# Editing a minibinder against a bacterial NYN domain

The starting design was a 63-residue minibinder made of two helices, set against a bacterial NYN domain-containing protein.

Target sequence: MPKIAIFVDVQNIYYTTKQAYAKQFNYRNFWQYVNYQGDIVIANAYAIHKGDDGQHKFQSALKHIGFNVKLKPYIQRSDGSAKGDWDVGITIDVLEAAQQVDKVILLSGDGDFDLLLQKVRDAYQVQTQVYGVPSLTANSLIDAADEFTPILQDMLF

Starting design: QSEKEKEFLEFLEEFLEVFEEFLEKFEKNENGEEIDEEDFDFFEFMMAQFLEEMQFMYEELQQ

Here is the predicted structure of the unmutated complex.
Amino acid sequence: MPKIAIFVDVQNIYYTTKQAYAKQFNYRNFWQYVNYQGDIVIANAYAIHKGDDGQHKFQSALKHIGFNVKLKPYIQRSDGSAKGDWDVGITIDVLEAAQQVDKVILLSGDGDFDLLLQKVRDAYQVQTQVYGVPSLTANSLIDAADEFTPILQDMLF
Amino acid sequence: QSEKEKEFLEFLEEFLEVFEEFLEKFEKNENGEEIDEEDFDFFEFMMAQFLEEMQFMYEELQQ
């Protein structure tokens, strides 16, 4: 069984599935599908919190599935835009895990990860896979991965 | 079996707490009180994940 590491950009998946489908990603169904294909040895979910008590309940559901949930504070700017970003943290964790696993799965459509996946593919004997909403996933990210799996209706609820 | 039943009941209690919080936010929104739309949508997201996990656990109990 291949060793699998999973890295979830929770905010990206939340907003892109909401925008494209008005639905939400089914993390339990995703876990079952991946766990059937390999041994999940790392599973990190990276989220932004707003200091809301409800955030703890979200963590409980994902933790019960099997994810290690990592949180950063949400910072709202004066123009109403939001700031909170895991790109560096995800990149560090992926580079460390790539030395220890057979496959890396990234859940994000953010093109900023294209160089990360190029490095992982070039430097290690690791298969890379991206899950993303097809219309909202950067082409450079799709090209950098060994496999792109479009997020479709059967993965949502 | 008994251990799985205990885990299910404990998770059900957490679900009910989240559900009560959701109902409170829903009532405030219906009454015209200002709430953060992202908070409301995020609670819907949490409820969906909780409900799916409970269904998975229930199906495990039936096996």

The second helix supplied most of the interface. Its Phe42, Phe45 and Met46 gathered around the target's Phe58, its Gln49 hydrogen-bonded to the target's backbone, and its Asp41 and Glu53 formed salt bridges with the target's Lys18 and Arg28. The first helix lay along the target's Lys57, Ser60, Ala61 and His64.

All structures and binding effects here were computed, so however plausible, they remain unmeasured predictions. Each mutant was built on, and compared with, the best design so far, called the baseline.

## Asp41Asn, Gln49Glu and Glu53Gln

With asparagine in place of Asp41, glutamate in place of Gln49 and glutamine in place of Glu53, the mutant was expected to be a far weaker binder. It could not be placed reliably on the target, so its contacts are unknown. The edits neutralized the acids paired with the target's Lys18 and Arg28 and removed an amide that could donate hydrogen bonds to the target's backbone. Any of these could have mattered.

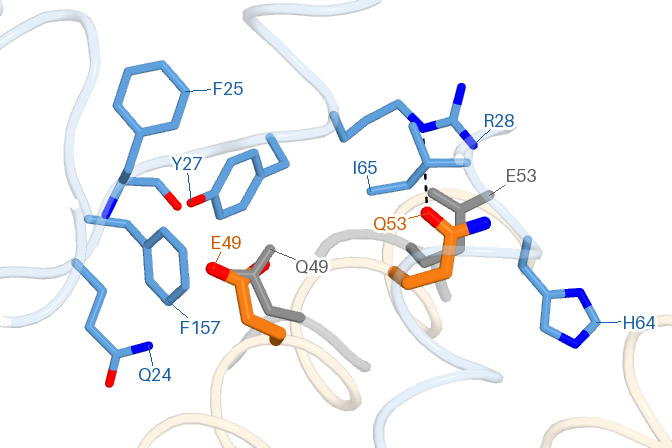
Gln49Glu and Glu53Gln near the target's Phe25, Tyr27, Arg28 and His64, with old side chains gray, new ones orange and target residues blue. Dashes in these pictures mark polar contacts in a single prediction; the discussion ignores those that don't recur across predictions.

## Phe43Trp and Ala48Leu

Tryptophan in place of Phe43, together with leucine in place of Ala48, was predicted to improve binding. Trp43 rested on the target's Gly54, as phenylalanine had, while Leu48 kept alanine's contact with the target's Phe157 and also reached Gln24. Larger hydrophobic side chains may have buried more surface, though neither edit was tested alone. This mutant became the baseline.

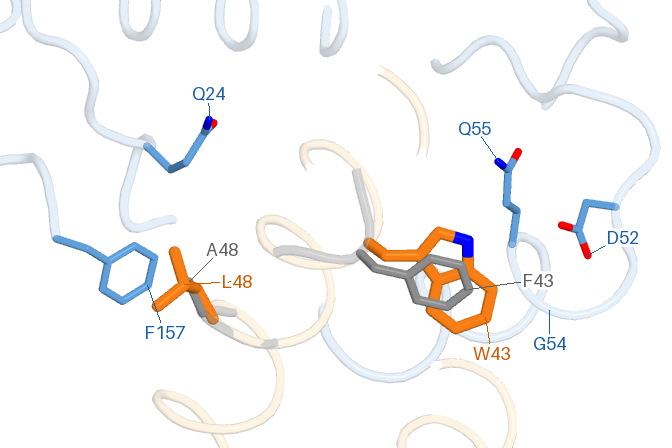
Phe43Trp and Ala48Leu with the target's Gln24, Gly54 and Phe157.

## Met46Ile

Isoleucine in place of Met46 gave a better predicted binder. In the baseline, methionine touched only the target's Phe58, whereas isoleucine met Gly54 and Lys57 as well. The binder's Trp43 also gained contact with the target's Asp53 and Lys57, although some polar contacts elsewhere disappeared. A branched, less flexible side chain probably fitted more snugly here, and the edit was kept.

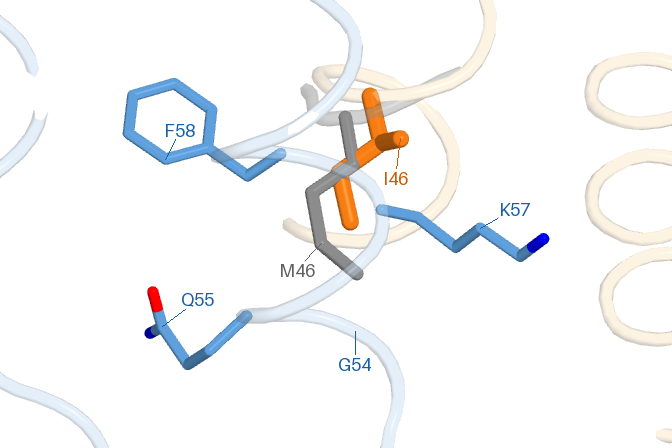
Met46Ile beside the target's Gly54, Lys57 and Phe58.

## Phe50Tyr

Putting tyrosine in place of Phe50 left predicted binding essentially unchanged. Phenylalanine had leaned against the target's Lys57 and Ala61. Tyrosine stayed on Ala61 but exchanged the packing against Lys57 for a hydrogen bond to its backbone, apparently an even trade. Phe50 remained in the baseline.

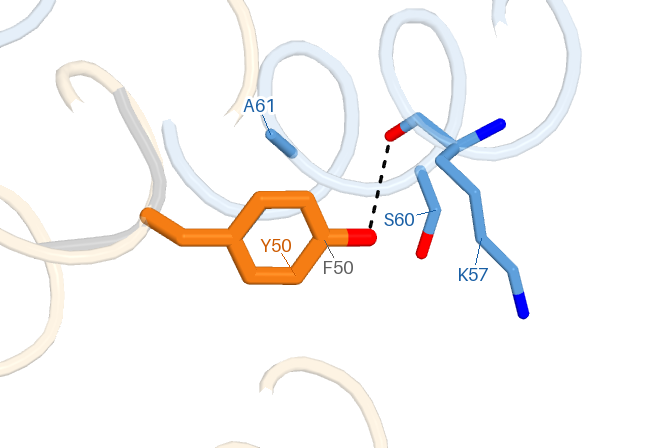
Phe50Tyr near the target's Lys57, Ser60 and Ala61.

## Glu38Ala, Leu48Met and Glu53Asp

Alanine in place of Glu38, methionine in place of Leu48 and aspartate in place of Glu53 were together predicted to impair binding severely. Ala38 gave up a hydrogen bond to the target's Tyr15 and a salt bridge to Lys50, and Met48 no longer met the target's Gln24. The binder's shorter Asp53 still paired with the target's Arg28 but lost His64 and Ile65. With losses at every edited site, no single cause stood out.

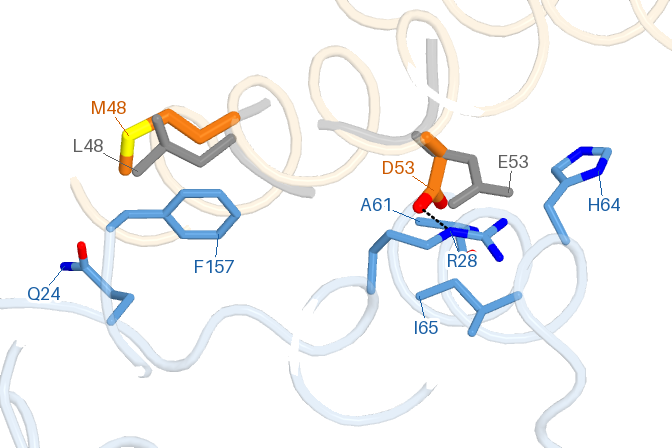
Glu53Asp and Leu48Met with the target's Gln24, Arg28, His64, Ile65 and Phe157.

## Glu17Leu, Phe45Leu and Glu53Asp

A mutant with leucine in place of both Glu17 and Phe45, and aspartate in place of Glu53, was a much poorer predicted binder. Leu17 only grazed the target's Lys57, where glutamate had formed a salt bridge, and Leu45 exchanged the target's Tyr27 for Phe157. Aspartate again held the target's Arg28 without reaching His64 or Ile65. That repeated loss suggested that length mattered at position 53, though the accompanying edits prevented a firm conclusion.

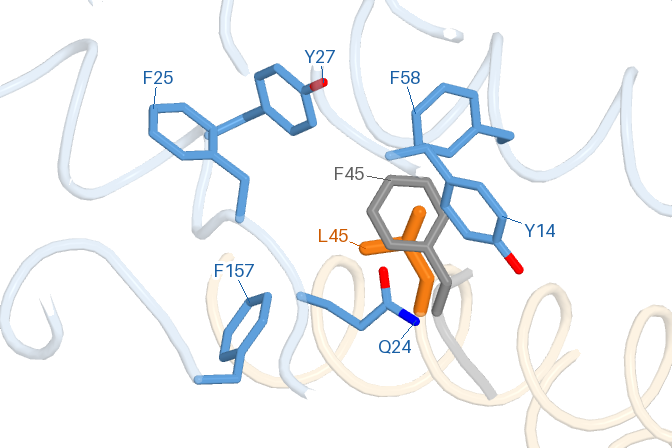
Phe45Leu among the target's Tyr14, Gln24, Tyr27, Phe58 and Phe157.

## Glu52Arg

Arginine in place of Glu52 was predicted to make little difference to binding. Like glutamate, it lay against the target's Arg28 and Phe157, but it left Asn26 and hydrogen-bonded to Asn29 and Gln32. Tolerance of a charge reversal suggested that the long stem mattered more than the charged tip. The baseline kept its glutamate.

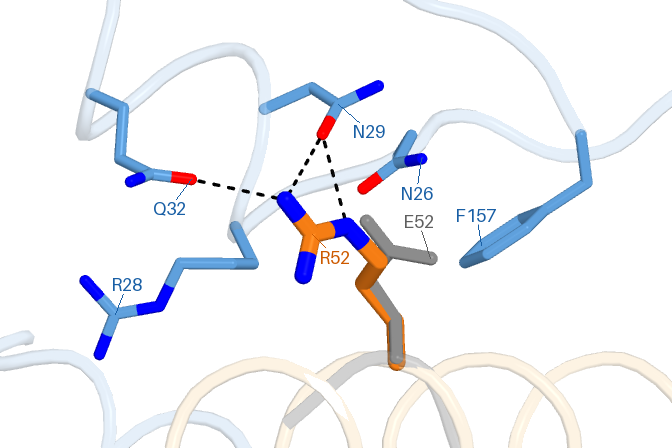
Glu52Arg near the target's Asn26, Arg28, Asn29, Gln32 and Phe157.

## Phe45Trp

With tryptophan in place of Phe45, the design was expected to be a weaker binder. The larger ring retained the target's Tyr14, Gln24, Tyr27 and Phe58, reached Leu62 and hydrogen-bonded to the backbone of Phe25. These gains do not explain the outcome. The binder's Leu48 did lose the target's Gln24, so the extra bulk may have disturbed the neighboring fit.

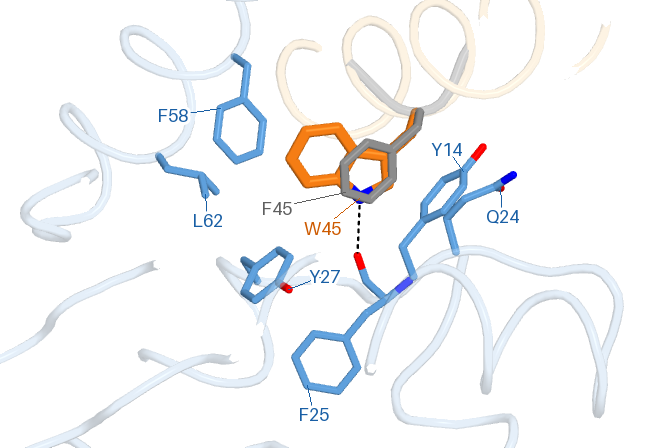
Phe45Trp surrounded by the target's Tyr14, Gln24, Phe25, Tyr27, Phe58 and Leu62.

## Asp41Glu and Phe50Val

Glutamate in place of Asp41, combined with valine in place of Phe50, was predicted to impair binding. Glu41 preserved the salt bridge to the target's Lys18. Val50, much smaller than the ring it replaced, lost the target's Lys57 and scarcely reached Ala61. That lost packing was the likelier cause, although the edits were not separated.

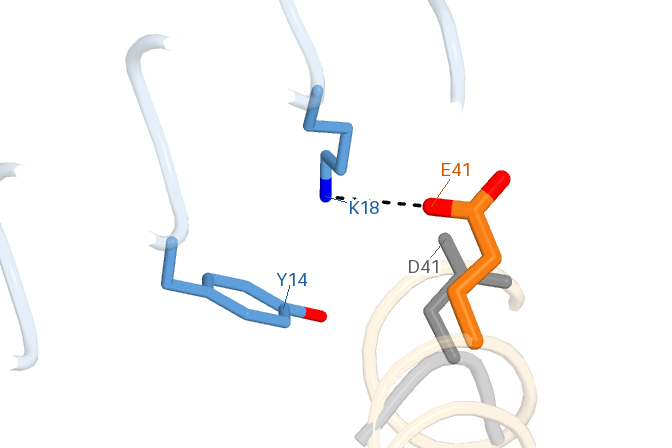
Asp41Glu beside the target's Tyr14 and Lys18.

## Leu48Lys

Lysine in place of Leu48 yielded a comparable predicted binder. It touched the target's Gln24 and Phe157, as leucine had, and added a hydrogen bond to Gln24. Lysine's hydrocarbon stem can stand in for a hydrophobic side chain, which may explain the tolerance. The baseline stayed as it was.

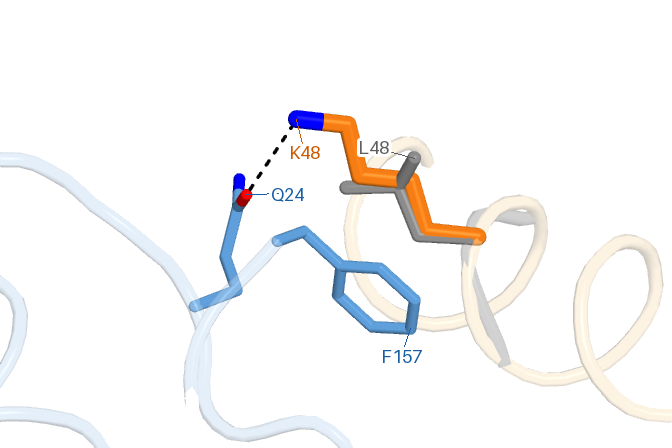
Leu48Lys against the target's Gln24 and Phe157.

## Met57Leu

Predicted binding hardly moved with leucine in place of Met57. Both side chains rested against the target's His64, and the binder's Glu7 picked up a hydrogen bond to that histidine without evident benefit. Either medium-sized hydrophobic residue seemed adequate, and methionine was retained.

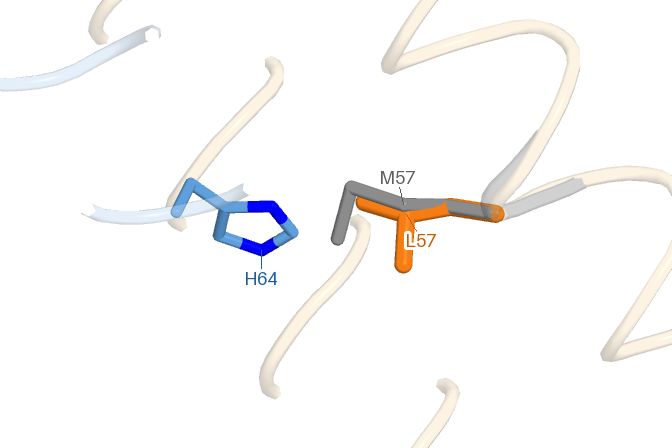
Met57Leu next to the target's His64.

## Glu38Asp, Asp41Ala and Phe56Leu

Aspartate in place of Glu38, alanine in place of Asp41 and leucine in place of Phe56 produced a poorer predicted binder. Ala41 lost the salt bridge to the target's Lys18. Asp38 took over that lysine but surrendered glutamate's bonds to the target's Tyr15 and Lys50, the latter now pairing with the binder's Asp36. Leu56 kept the target's Arg28 but lost Gln32. The charges had found new partners, so the decline was hard to assign.

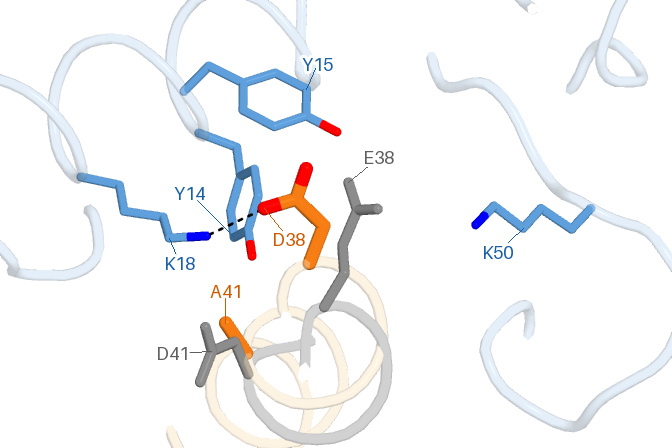
Glu38Asp and Asp41Ala near the target's Tyr14, Tyr15, Lys18 and Lys50.

## Phe50Arg

Arginine in place of Phe50 was predicted to impair binding. Like the earlier tyrosine, it hydrogen-bonded to the backbone of the target's Lys57, but it also lost contact with Ala61. Alongside the valine mutant, this suggested that covering the target's Ala61 with a ring was worth more than the hydrogen bond. A positive charge close to a lysine may also have been unfavorable.

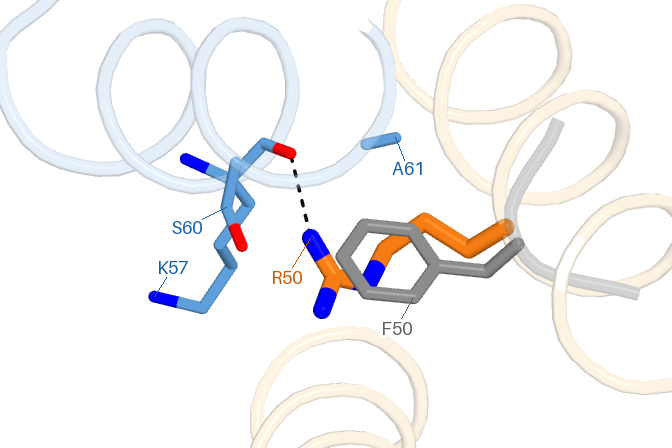
Phe50Arg near the target's Lys57, Ser60 and Ala61.

## Val18Ala, Phe42Trp and Phe56Tyr

The mutant with alanine in place of Val18, tryptophan in place of Phe42 and tyrosine in place of Phe56 was expected to be a stronger binder. Trp42 stayed with the target's Tyr14 but left Gly54, Gln55 and Phe58 for the target's Asp53, lying against it and hydrogen-bonding to its backbone. Tryptophan's ring has a hydrogen-bond donor that phenylalanine lacks, making this a plausible, though unisolated, source of the gain. Ala18 still touched the target's Lys57, and Tyr56 kept Arg28 while losing Gln32. All three edits entered the baseline.

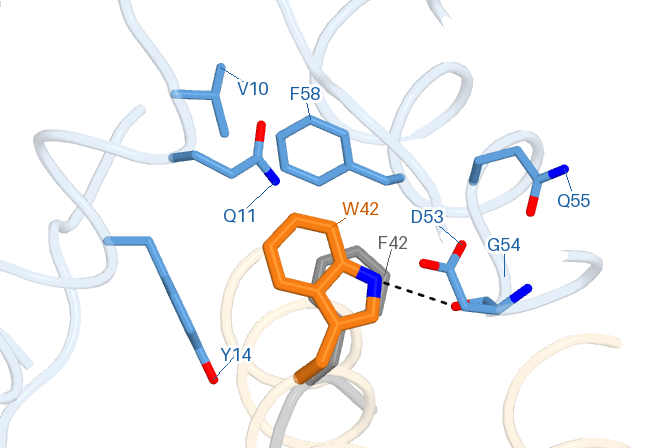
Phe42Trp with the target's Tyr14, Asp53, Gly54, Gln55 and Phe58.

## Ala18Leu, Gln49Met and Glu53Ser

Leucine in place of Ala18, methionine in place of Gln49 and serine in place of Glu53 made a far poorer predicted binder. Leu18 still met the target's Lys57. Met49 found hydrophobic contacts with the target's Phe58 and Ala61 but could not reproduce glutamine's hydrogen bonds to the backbone of Phe25 and Tyr27. Ser53 reduced the salt bridge with the target's Arg28 to a hydrogen bond and lost His64 and Ile65. The added hydrophobic contact apparently could not make up for these losses.

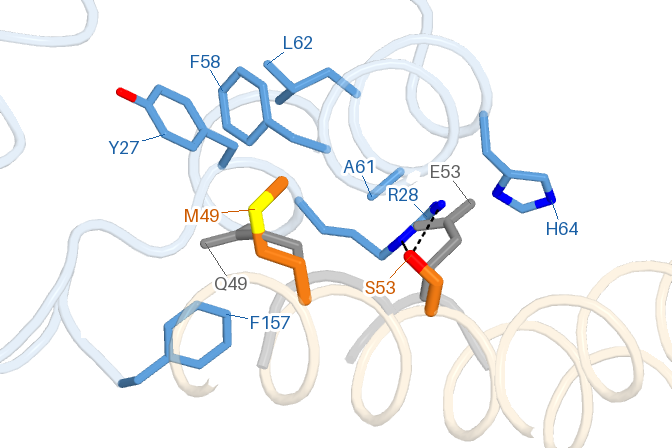
Gln49Met and Glu53Ser among the target's Tyr27, Arg28, Phe58, Ala61 and His64.

## Phe11Tyr, Asp41Ser and Tyr56Val

With tyrosine in place of Phe11, serine in place of Asp41 and valine in place of Tyr56, predicted binding stayed about level. Tyr11 kept the target's Ala61 and His64 and added a hydrogen bond to the backbone of Ala61, while Val56 still touched the target's Arg28. Ser41 hydrogen-bonded to the target's Lys18, and the binder's Glu38 supplied a replacement salt bridge, perhaps cushioning the loss of aspartate. None of these edits was adopted.

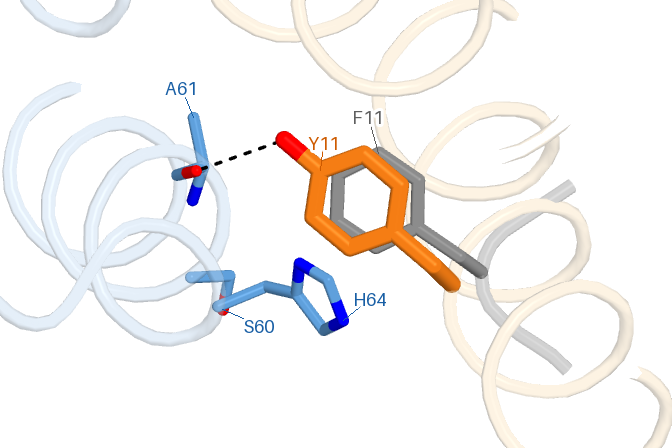
Phe11Tyr beside the target's Ser60, Ala61 and His64.

## Glu7Asp, Glu17Tyr and Ile46Asp

Aspartate in place of both Glu7 and Ile46, with tyrosine in place of Glu17, was predicted to impair binding greatly. Position 7 had no stable target contact before or after, and Tyr17 lost the salt bridge to the target's Lys57. Asp46 hydrogen-bonded to the backbone of the target's Phe58 but gave up Gly54 and Lys57. Burying a charge where isoleucine had fitted was probably costly, though the lost salt bridge may have contributed.

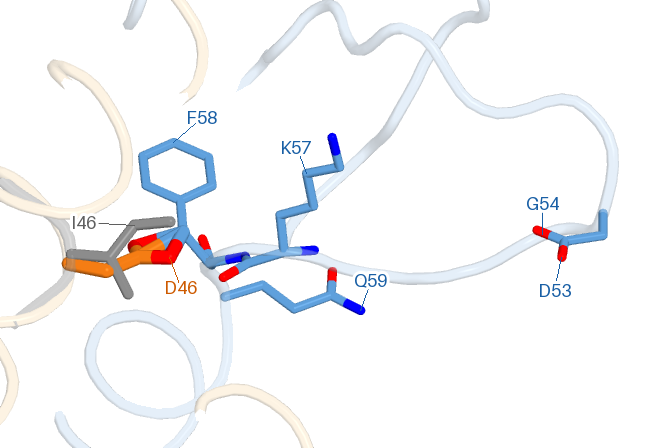
Ile46Asp near the target's Gly54, Lys57 and Phe58.

## Phe45Asn

Asparagine in place of Phe45 was expected to give a binder of similar strength. It kept the target's Tyr14 and Gln24 but lost Tyr27 and Phe58. Elsewhere, the binder's Trp42 reached the target's Val10 and its Glu52 hydrogen-bonded to the target's Asn26, possibly compensating. Given the earlier tryptophan result, position 45 seemed to tolerate shrinking better than growing, although the baselines differed. Phenylalanine stayed.

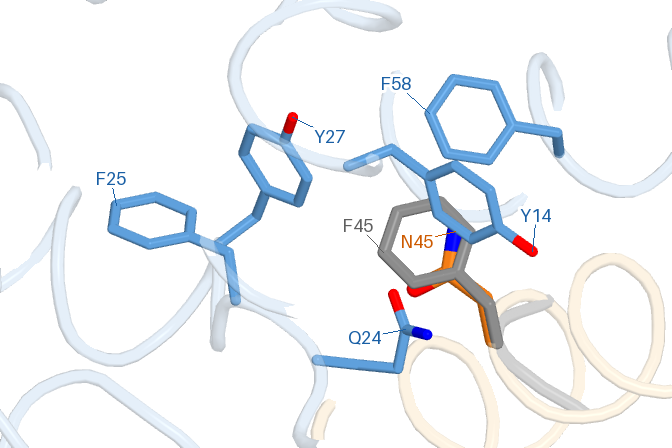
Phe45Asn with the target's Tyr14, Gln24, Tyr27 and Phe58.

## The final design

The best design combined Val18Ala, Phe42Trp, Phe43Trp, Met46Ile, Ala48Leu and Phe56Tyr. It was predicted to be a far stronger binder than the starting design, with a confidently modelled interface.

Final sequence: QSEKEKEFLEFLEEFLEAFEEFLEKFEKNENGEEIDEEDFDWWEFIMLQFLEEMQYMYEELQQ

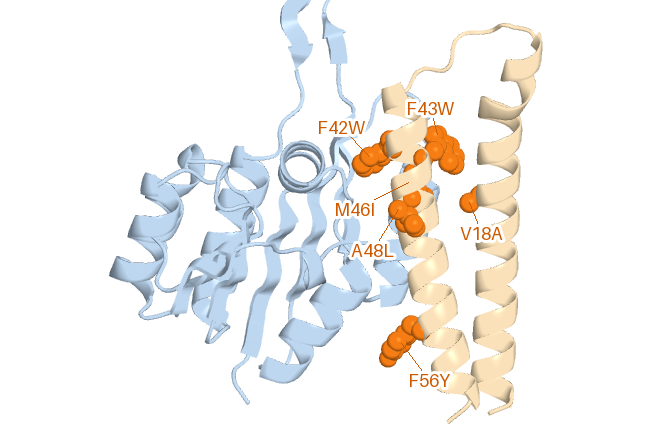
The final complex, with the target pale blue, the binder pale orange and side chains that differ from the start as orange spheres.

## What this target wants from a binder

The predictions favor close hydrophobic packing from the second helix against the target's stretch from Asp53 to Ala61. Isoleucine at binder position 46 had the clearest support, having helped as a lone edit. Tryptophans at 42 and 43 and leucine at 48 arrived in favorable combinations. Position 50 preferred phenylalanine or tyrosine over the target's Ala61.

They also favor keeping the binder's Gln49 for the target's backbone at Phe25 and Tyr27, and its Glu53 for the target's Arg28, His64 and Ile65. Every mutant that altered either was a far poorer predicted binder, though none changed one alone. An acid within reach of the target's Lys18 and another beside Lys57 also look worth retaining.

There was more freedom at binder positions 48, 52 and 57, which accepted lysine, arginine and leucine respectively, and at 45, which accepted asparagine. The predictions argue against tryptophan at 45 and arginine at 50 and, less directly, against a small residue at 50, a charge at 46 or a shorter side chain at 53. A new hydrogen bond alone was no guarantee of better predicted binding, especially when it came at the expense of packing.